# Shaping a minibinder against a Pedobacter isomerase

The target was an isomerase from Pedobacter.

Target sequence: MKTIEESITQYGHAWNVQGLENIKTALEDCWIQQSTYVDTQNEMVKGIDGLASLINGFHHVAPGHTLRQLSKVDFHHNCGRFKWENIGPNGDKMEGMDYFEYNDDNQITCIVGFFGPFTNL

Starting minibinder: MKSERSFSNPEFRREYLEKLIKVIRAYLEEGEGDPEEILEEIYRDLKEYGDSVTTDPVEAGANLVPMAKGNPEEQRNLLKYLLQVSEEWIEEN

In silico complex, binder last:
């Protein structure tokens, strides 16, 4: 049975996959039809189709970007968080973090993404 | 009235996309219009006519407008992508 850490790794991999159908295939084991994704810049998308369409569109808009996980997954009680980094074709970096929720089968059911580092008081 | 003017209504969506394709082509092929203004209108239309949750390439593409703001190269890429997925929807529906 897949762990939630493995599901998050697979999710991150899907962001680096080219082609709509390949992205859908990459999401099949970690994402389900009721899963939702939203972030600082994007309205909510739903299911494998919604997220794969968003990822595919992102690759067309900003080609050459890759996503890398920066932290271990921190999780408890069917929710968690991890840090990531987006690396552009010129080496420009933008970091962020995701809050996520998952079910008892370790499928991701919700991601809320936040861009940029935390702002200190 | 809102249900008639919704991207879930295929007759409305087809009419909207046919108009959108003409606007995007006029910009890409003839230099007509301002890409940031075109994209901002598309984003407003997504919020007005789209459902609260996006599941398809046209609406997902429109969702990317804020990301491309202030970046002419990304705005042009987004317009090309929106043209492509709009034409594909028309062919399939």
């Amino acid at each position: 049975m897949k762990t939630i850490e493995e599901s998050i790794t697979q999710y991150g991999h899907a962001w680096n996959v080219q082609g709509l159908e390949n992205i859908k295939t990459a999401l099949e084991d970690c994402w389900i039809q009721q899963s939702t994704y939203v972030d600082t810049q994007n309205e909510m998308v739903k299911g494998i189709d919604g997220l794969a369409s968003l990822i595919n569109g992102f690759h067309h808009v900003a080609p050459g970007h890759t996503l890398r996980q920066l932290s271990k997954v921190d999780f408890h009680h069917n929710c968690g968080r991890f840090k990531w980094e987006n690396i552009g074709p010129n080496g420009d970096k933008m970091e962020g973090m995701d809050y996520f929720e998952y079910n008892d089968d370790n499928q991701i059911t919700c991601i809320v993404g936040f861009f940029g580092p935390f702002t200190n008081l | 009235m809102k249900s008639e003017r919704s991207f879930s209504n295929p007759e409305f969506r087809r009419e909207y996309l046919e108009k959108l394709i003409k606007v995007i082509r006029a910009y890409l092929e003839e230099g007509e219009g301002d890409p940031e203004e075109i994209l901002e209108e598309i984003y407003r239309d997504l919020k007005e006519y789209g459902d609260s949750v996006t599941t398809d390439p046209v609406e997902a593409g429109a969702n990317l407008v804020p990301m491309a703001k202030g970046n002419p190269e990304e705005q042009r890429n987004l317009l090309k992508y929106l043209l492509q997925v709009s034409e594909e929807w028309i062919e399939e529906n």

All structures and outcomes described here were predicted by computation, and none was measured in an experiment.

## Helices 3 and 4 around target Val61

The first step changed binder Gly50 to Ala and Glu74 to Tyr, and the result outperformed the starting design in silico. On helix 4, Glu74 had rested only against target Val61, whereas tyrosine also reached target Ala62 and hydrogen-bonded to His65. An aromatic ring plausibly suited that nonpolar patch better than a carboxylate. Loop position 50 made no lasting contact either way, though an indirect contribution remained possible. Both mutations were carried forward.

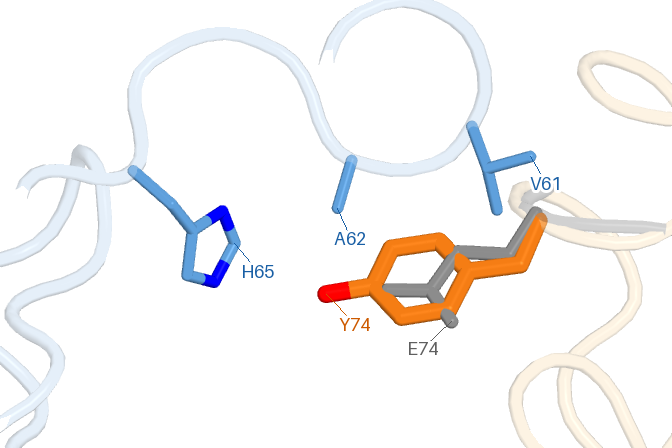
Binder Glu74 to Tyr beside target Val61, Ala62 and His65, with the old side chain gray, the new one orange and target residues blue. Throughout, dashed lines are the polar contacts of just the one model drawn; the text goes by what most predictions agree on, which may be fewer bonds.

Binder Pro66 to Trp with Tyr74 to Arg was strongly disfavored by the calculation, relative to the running best. Arginine kept the tyrosine's partners, and Trp66 on helix 3 only grazed target Gln41, as proline had. The contacts did not explain the drop.

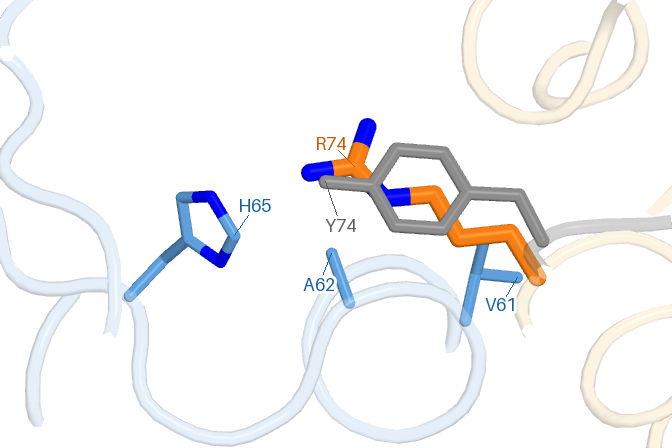
Binder Tyr74 to Arg beside target Val61, Ala62 and His65.

Changing binder Leu64 to Phe and Tyr74 to Phe was predicted to diminish binding sharply. Leu64, on helix 3, had sat against target Leu54, Gly57 and Phe58, and the ring added Val61. Meanwhile, Phe74 lacked the hydroxyl to bond with target His65, and binder Thr54 lost its backbone bond to target Met44. Extra bulk at 64 may have shifted the binder, but neither mutation was tested alone.

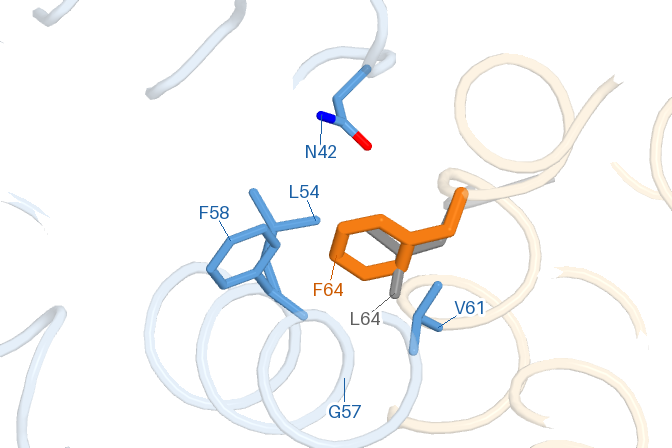
Binder Leu64 to Phe among target Asn42, Leu54, Gly57, Phe58 and Val61.

## The binder loop and the interface margins

The next step, binder Thr54 to Ile with Ala62 to Phe, was favored by the calculation. In the loop, Thr54 had paired its backbone with target Met44. Isoleucine extended that pairing to target Lys46 and leaned on Val45, restoring contacts seen in the starting design. Being branched like threonine but nonpolar, it probably made a better neighbor for valine. Position 62 on helix 3 stayed off the target, and its share was unclear. Both mutations joined the running best.

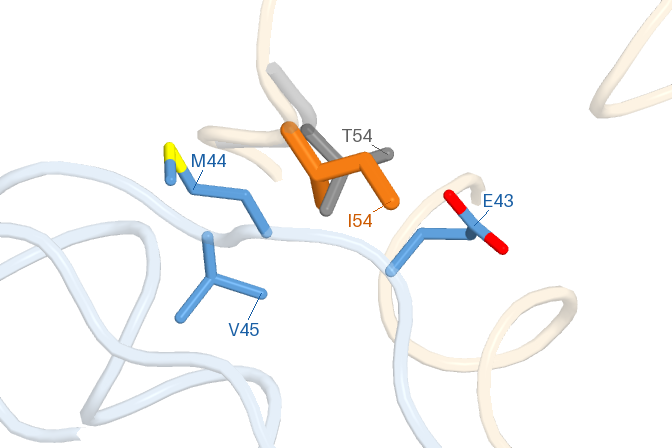
Binder Thr54 to Ile alongside target Glu43, Met44 and Val45.

Binder Asp56 to Lys with Tyr74 to Arg left predicted binding about the same. Loop position 56 merely brushed target Ser53 with either charge. Arginine gave up target Ala62 but held Val61 and His65, while binder Lys47 gained a salt bridge to target Glu43. The running best stood, and the apparent tolerance of arginine cast suspicion on Trp66 in the earlier pairing.

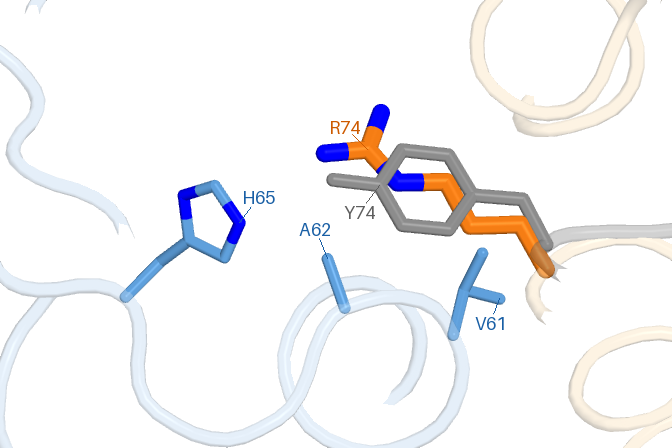
Binder Tyr74 to Arg near target Val61, Ala62 and His65.

With binder Pro66 to Gln and Tyr74 to Gln, the design roughly matched the running best in silico and was not kept. Gln66 lay against target Gln41, as proline now did. Gln74 retained only target Val61, suggesting that the hydrogen bond to target His65 was dispensable here.

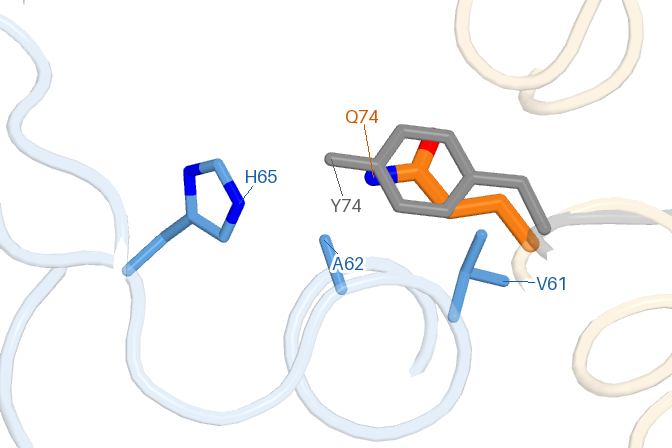
Binder Tyr74 to Gln near target Val61, Ala62 and His65.

## Along the target from Glu43 to Leu54

Mutating binder Leu46 to Phe and Ala60 to Asn was predicted to boost binding. On helix 3, Ala60 had simply touched target Ser53. Asparagine hydrogen-bonded to that serine and to the backbone of target Gly50, and also reached Leu54, so its amide seemed well matched to polar groups that a methyl could not engage. On helix 2, Phe46 settled against target Glu43, where leucine had made no lasting contact. Binder Lys47 formed a salt bridge with that glutamate, although binder Tyr43 lost its hydrogen bond there. Either mutation could have contributed, and both were carried forward.

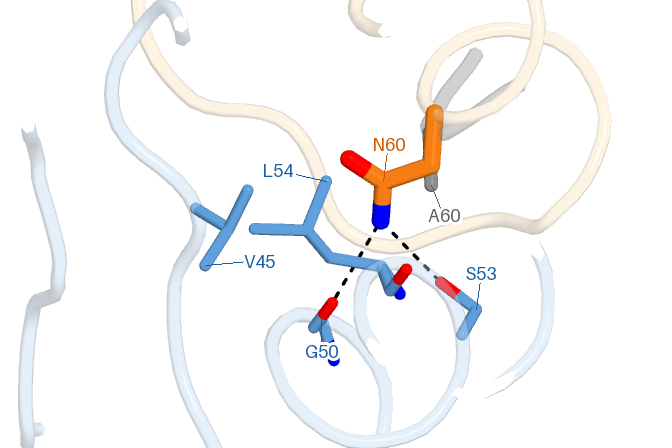
Binder Ala60 to Asn among target Val45, Gly50, Ser53 and Leu54.

Binder Ile54 to Trp with Thr55 to Gln underperformed the new running best in silico. Tryptophan touched target Lys46 but lost the backbone pairing and the packing against target Met44 and Val45. Position 55 had only glancing contacts before and after. The indole was probably too large to let the two loops lie together.

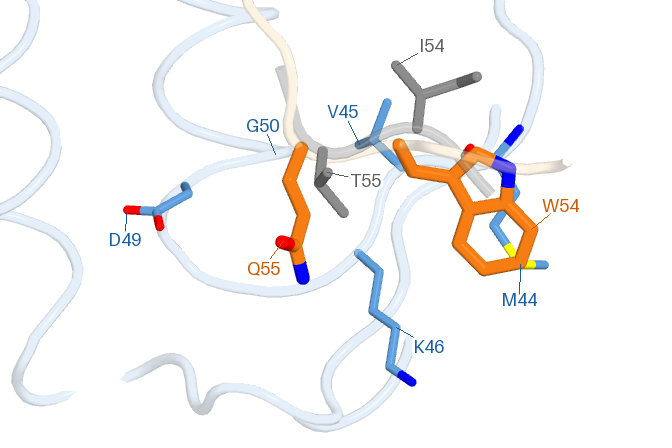
Binder Ile54 to Trp and Thr55 to Gln beside target Met44, Val45, Lys46, Asp49 and Gly50.

Next came binder Phe46 to Tyr with Tyr74 to Phe, which the calculation disfavored. Tyr46 still lay on target Glu43, but binder Lys47 no longer packed there and binder Ile54 stopped packing against target Met44. Phe74 again lost the bond to target His65. Since Gln74 had lost it without evident cost, that bond alone was an unlikely explanation.

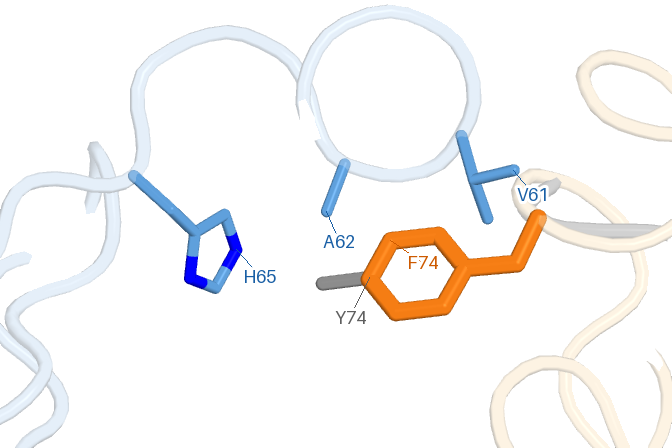
Binder Tyr74 to Phe beside target Val61, Ala62 and His65.

Binder Val53 to Glu with Pro66 to Ser made no appreciable difference in the calculation. Loop residue 53 traded its contact with target Met44 for a salt bridge to target Lys46, perhaps an even exchange, and Ser66 kept touching target Gln41. Neither mutation was retained.

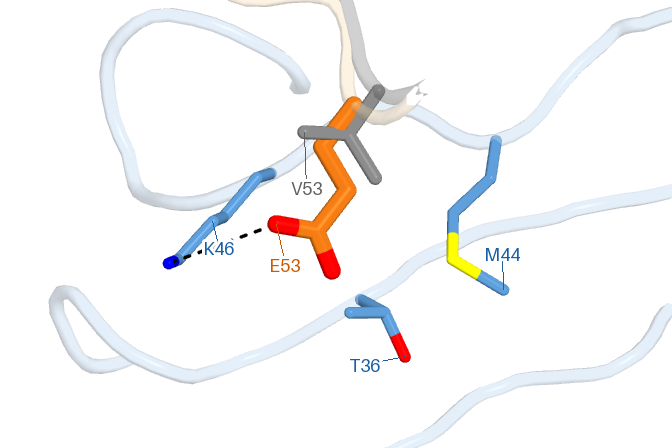
Binder Val53 to Glu near target Thr36, Met44 and Lys46.

A step combining binder Tyr43 to Phe and Phe46 to Glu was predicted to diminish binding. On helix 2, position 43 lost its faint contacts, and position 46 left target Glu43, possibly repelled by the like charge. Binder Ile54 also lost both its packing and its backbone bond with target Met44.

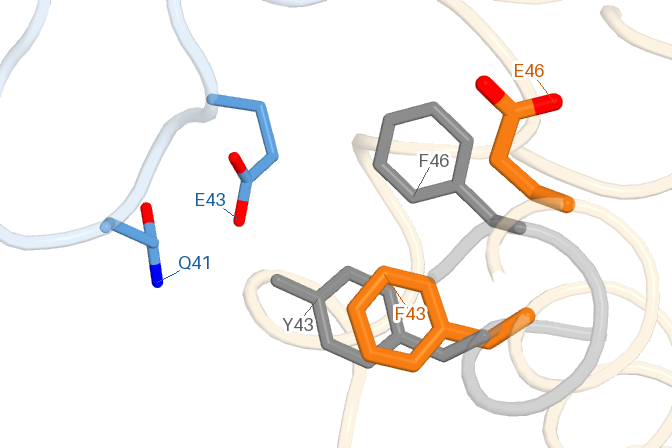
Binder Tyr43 to Phe and Phe46 to Glu near target Gln41 and Glu43.

Binder Phe46 to Asn with Asp56 to Glu underperformed by a wide margin in silico. Asn46 made no lasting contact with target Glu43, and binder Ile54 again let go of target Met44. Position 56 still just skimmed target Ser53. Because a neutral amide came with the same losses as glutamate, removal of the ring looked more relevant than charge alone.

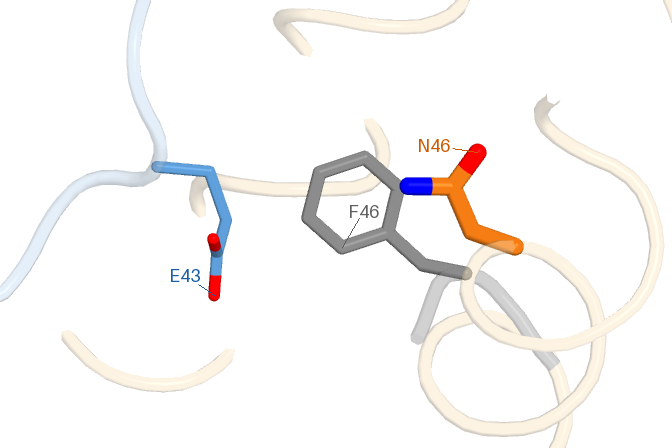
Binder Phe46 to Asn near target Glu43.

## The helical face and its adjoining loop

On helix 3, binder Pro57 to Leu with Asn63 to Lys was heavily disfavored by the calculation. Leu57 kept target Ser53 and added Leu20. Asn63 had nestled against target Asn42 and bonded to the backbone of Glu43, whereas lysine bonded to the backbone of target Met44 instead. Binder Ile54 lost its own bond to that methionine, so the longer side chain may have intruded on the loop pairing.

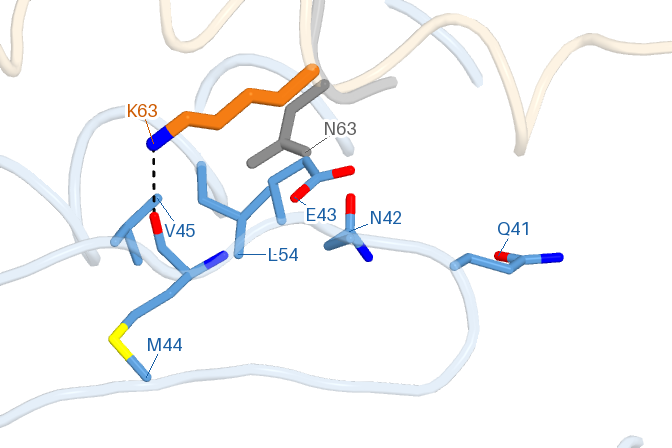
Binder Asn63 to Lys among target Gln41, Asn42, Glu43, Met44, Val45 and Leu54.

Binder Phe46 to Trp with Tyr81 to Gln was predicted to diminish binding greatly. Tryptophan still covered target Glu43. On helix 4, Tyr81 had spanned target Gly57 and His60, but glutamine reached only the histidine. Glycine leaves a flat patch on a helix that a ring can cover well, so that loss plausibly mattered, though the bulk of Trp46 could also have contributed.

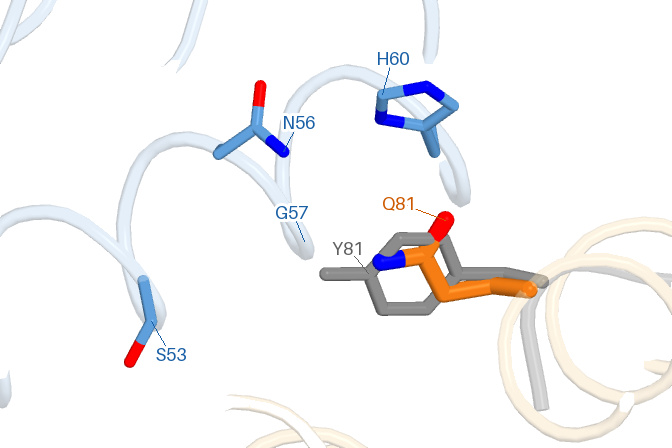
Binder Tyr81 to Gln beside target Ser53, Asn56, Gly57 and His60.

The design carrying binder Phe46 to Lys and Val53 to Ile markedly underperformed in silico. The new lysine formed a salt bridge with target Glu43, but binder Lys47 lost its own, so the ring was given up merely to relocate a charge pair. Ile53 kept target Lys46, while neither it nor binder Ile54 packed against target Met44 any longer.

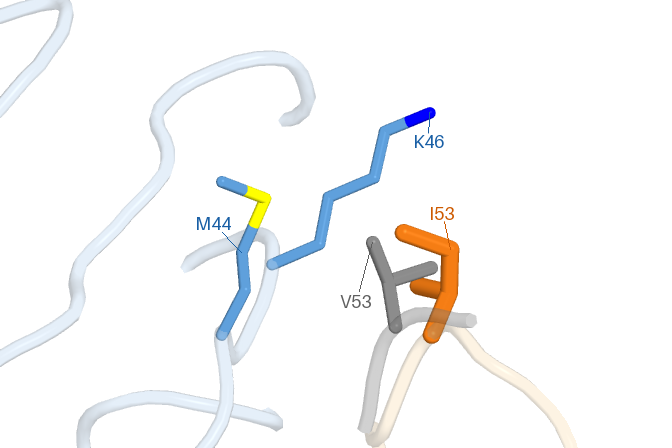
Binder Val53 to Ile beside target Met44 and Lys46.

Binder Asp56 to Ser with Asn63 to Leu was strongly disfavored by the calculation. Leucine, close to asparagine in size, still touched target Asn42 and Glu43 but could not hydrogen-bond to the latter's backbone. Ser56 lost only a marginal contact with target Ser53. Together with the lysine result, this suggested that position 63 needed a short polar side chain.

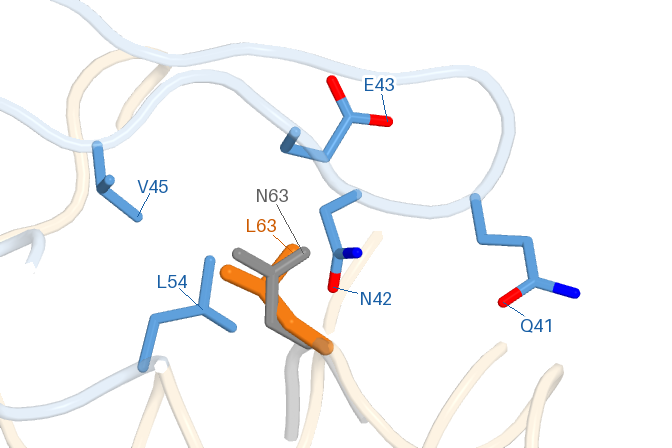
Binder Asn63 to Leu among target Gln41, Asn42, Glu43, Val45 and Leu54.

Changing binder Phe46 to Leu and Asp56 to Gly gave a design that underperformed in silico. Leucine only grazed target Glu43, where the ring had rested. New backbone hydrogen bonds, from Gly56 to target Ser53 and from binder Thr55 to target Gly50, did not compensate. This fitted a role for the ring, although glycine may also have loosened the loop.

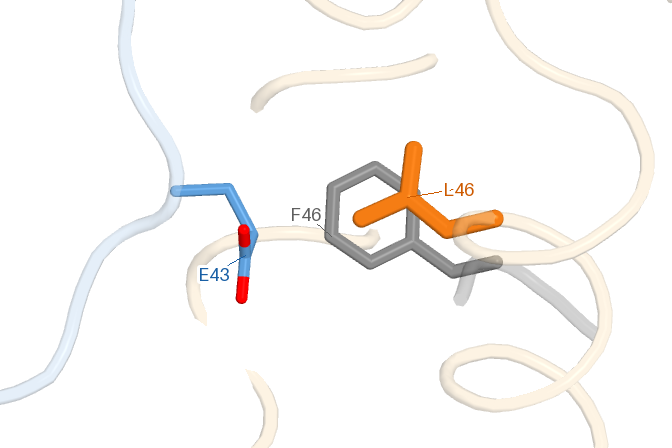
Binder Phe46 to Leu near target Glu43.

Binder Ile54 to Val with Asn60 to Tyr was predicted to diminish binding severely. Val54 lost the backbone pairing and scarcely reached target Met44. Tyr60 kept the bond to target Gly50, lost the one to Ser53, and lay against target Val45, formerly the isoleucine's partner. The large ring may have displaced the loop, or the shorter valine may have held it poorly.

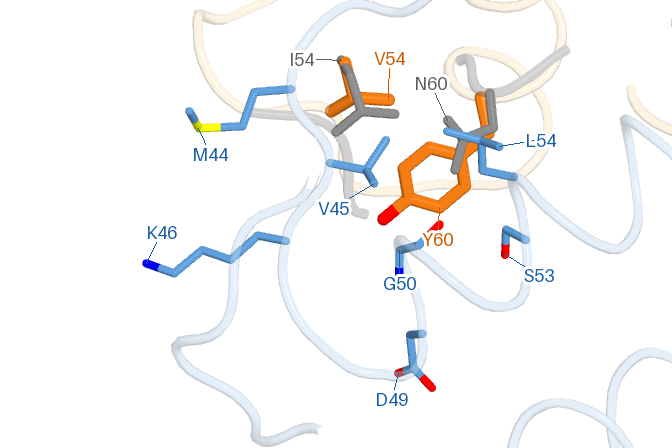
Binder Asn60 to Tyr and Ile54 to Val among target Met44, Val45, Lys46, Asp49, Gly50, Ser53 and Leu54.

## The whole interface

The overall best came from the seventh step and far outperformed the starting design in silico. It carried Leu46 to Phe, Gly50 to Ala, Thr54 to Ile, Ala60 to Asn, Ala62 to Phe and Glu74 to Tyr.

Final minibinder: MKSERSFSNPEFRREYLEKLIKVIRAYLEEGEGDPEEILEEIYRDFKEYADSVITDPVENGFNLVPMAKGNPEYQRNLLKYLLQVSEEWIEEN

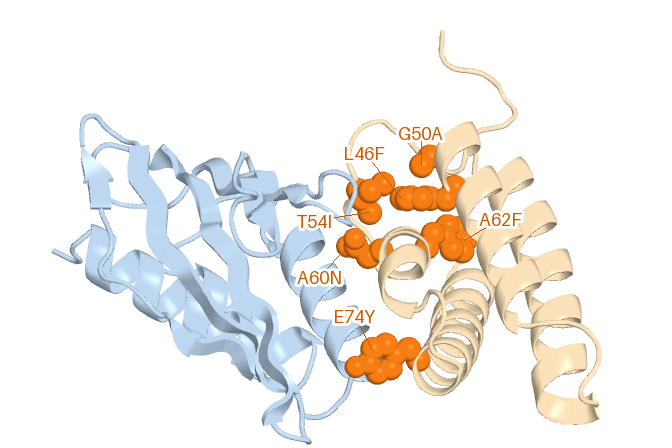
The final complex, with the target pale blue, the binder pale orange and side chains that differ from the start as orange spheres.

Because mutations came in pairs, preferences at single positions remained inferences. Along the target's loop, the predictions favored binder Ile54, with its backbone paired to target Met44 and Lys46, and binder Phe46 and Lys47 together on target Glu43. They favored short amides at binder 60 and 63, where hydrogen bonds could reach the target backbone. On the target's helix, the favored design set nonpolar Leu64, Met67 and Leu78 around target Val61 and laid Tyr81 over target Gly57.

Binder 74 appeared to accept tyrosine, arginine or glutamine, 66 glutamine or serine, and 53 glutamate. The predictions argued against designs that replaced binder Phe46 or Asn63, removed the ring at 81, put phenylalanine at 74, or placed bulky aromatics at 54, 60, 64 or 66.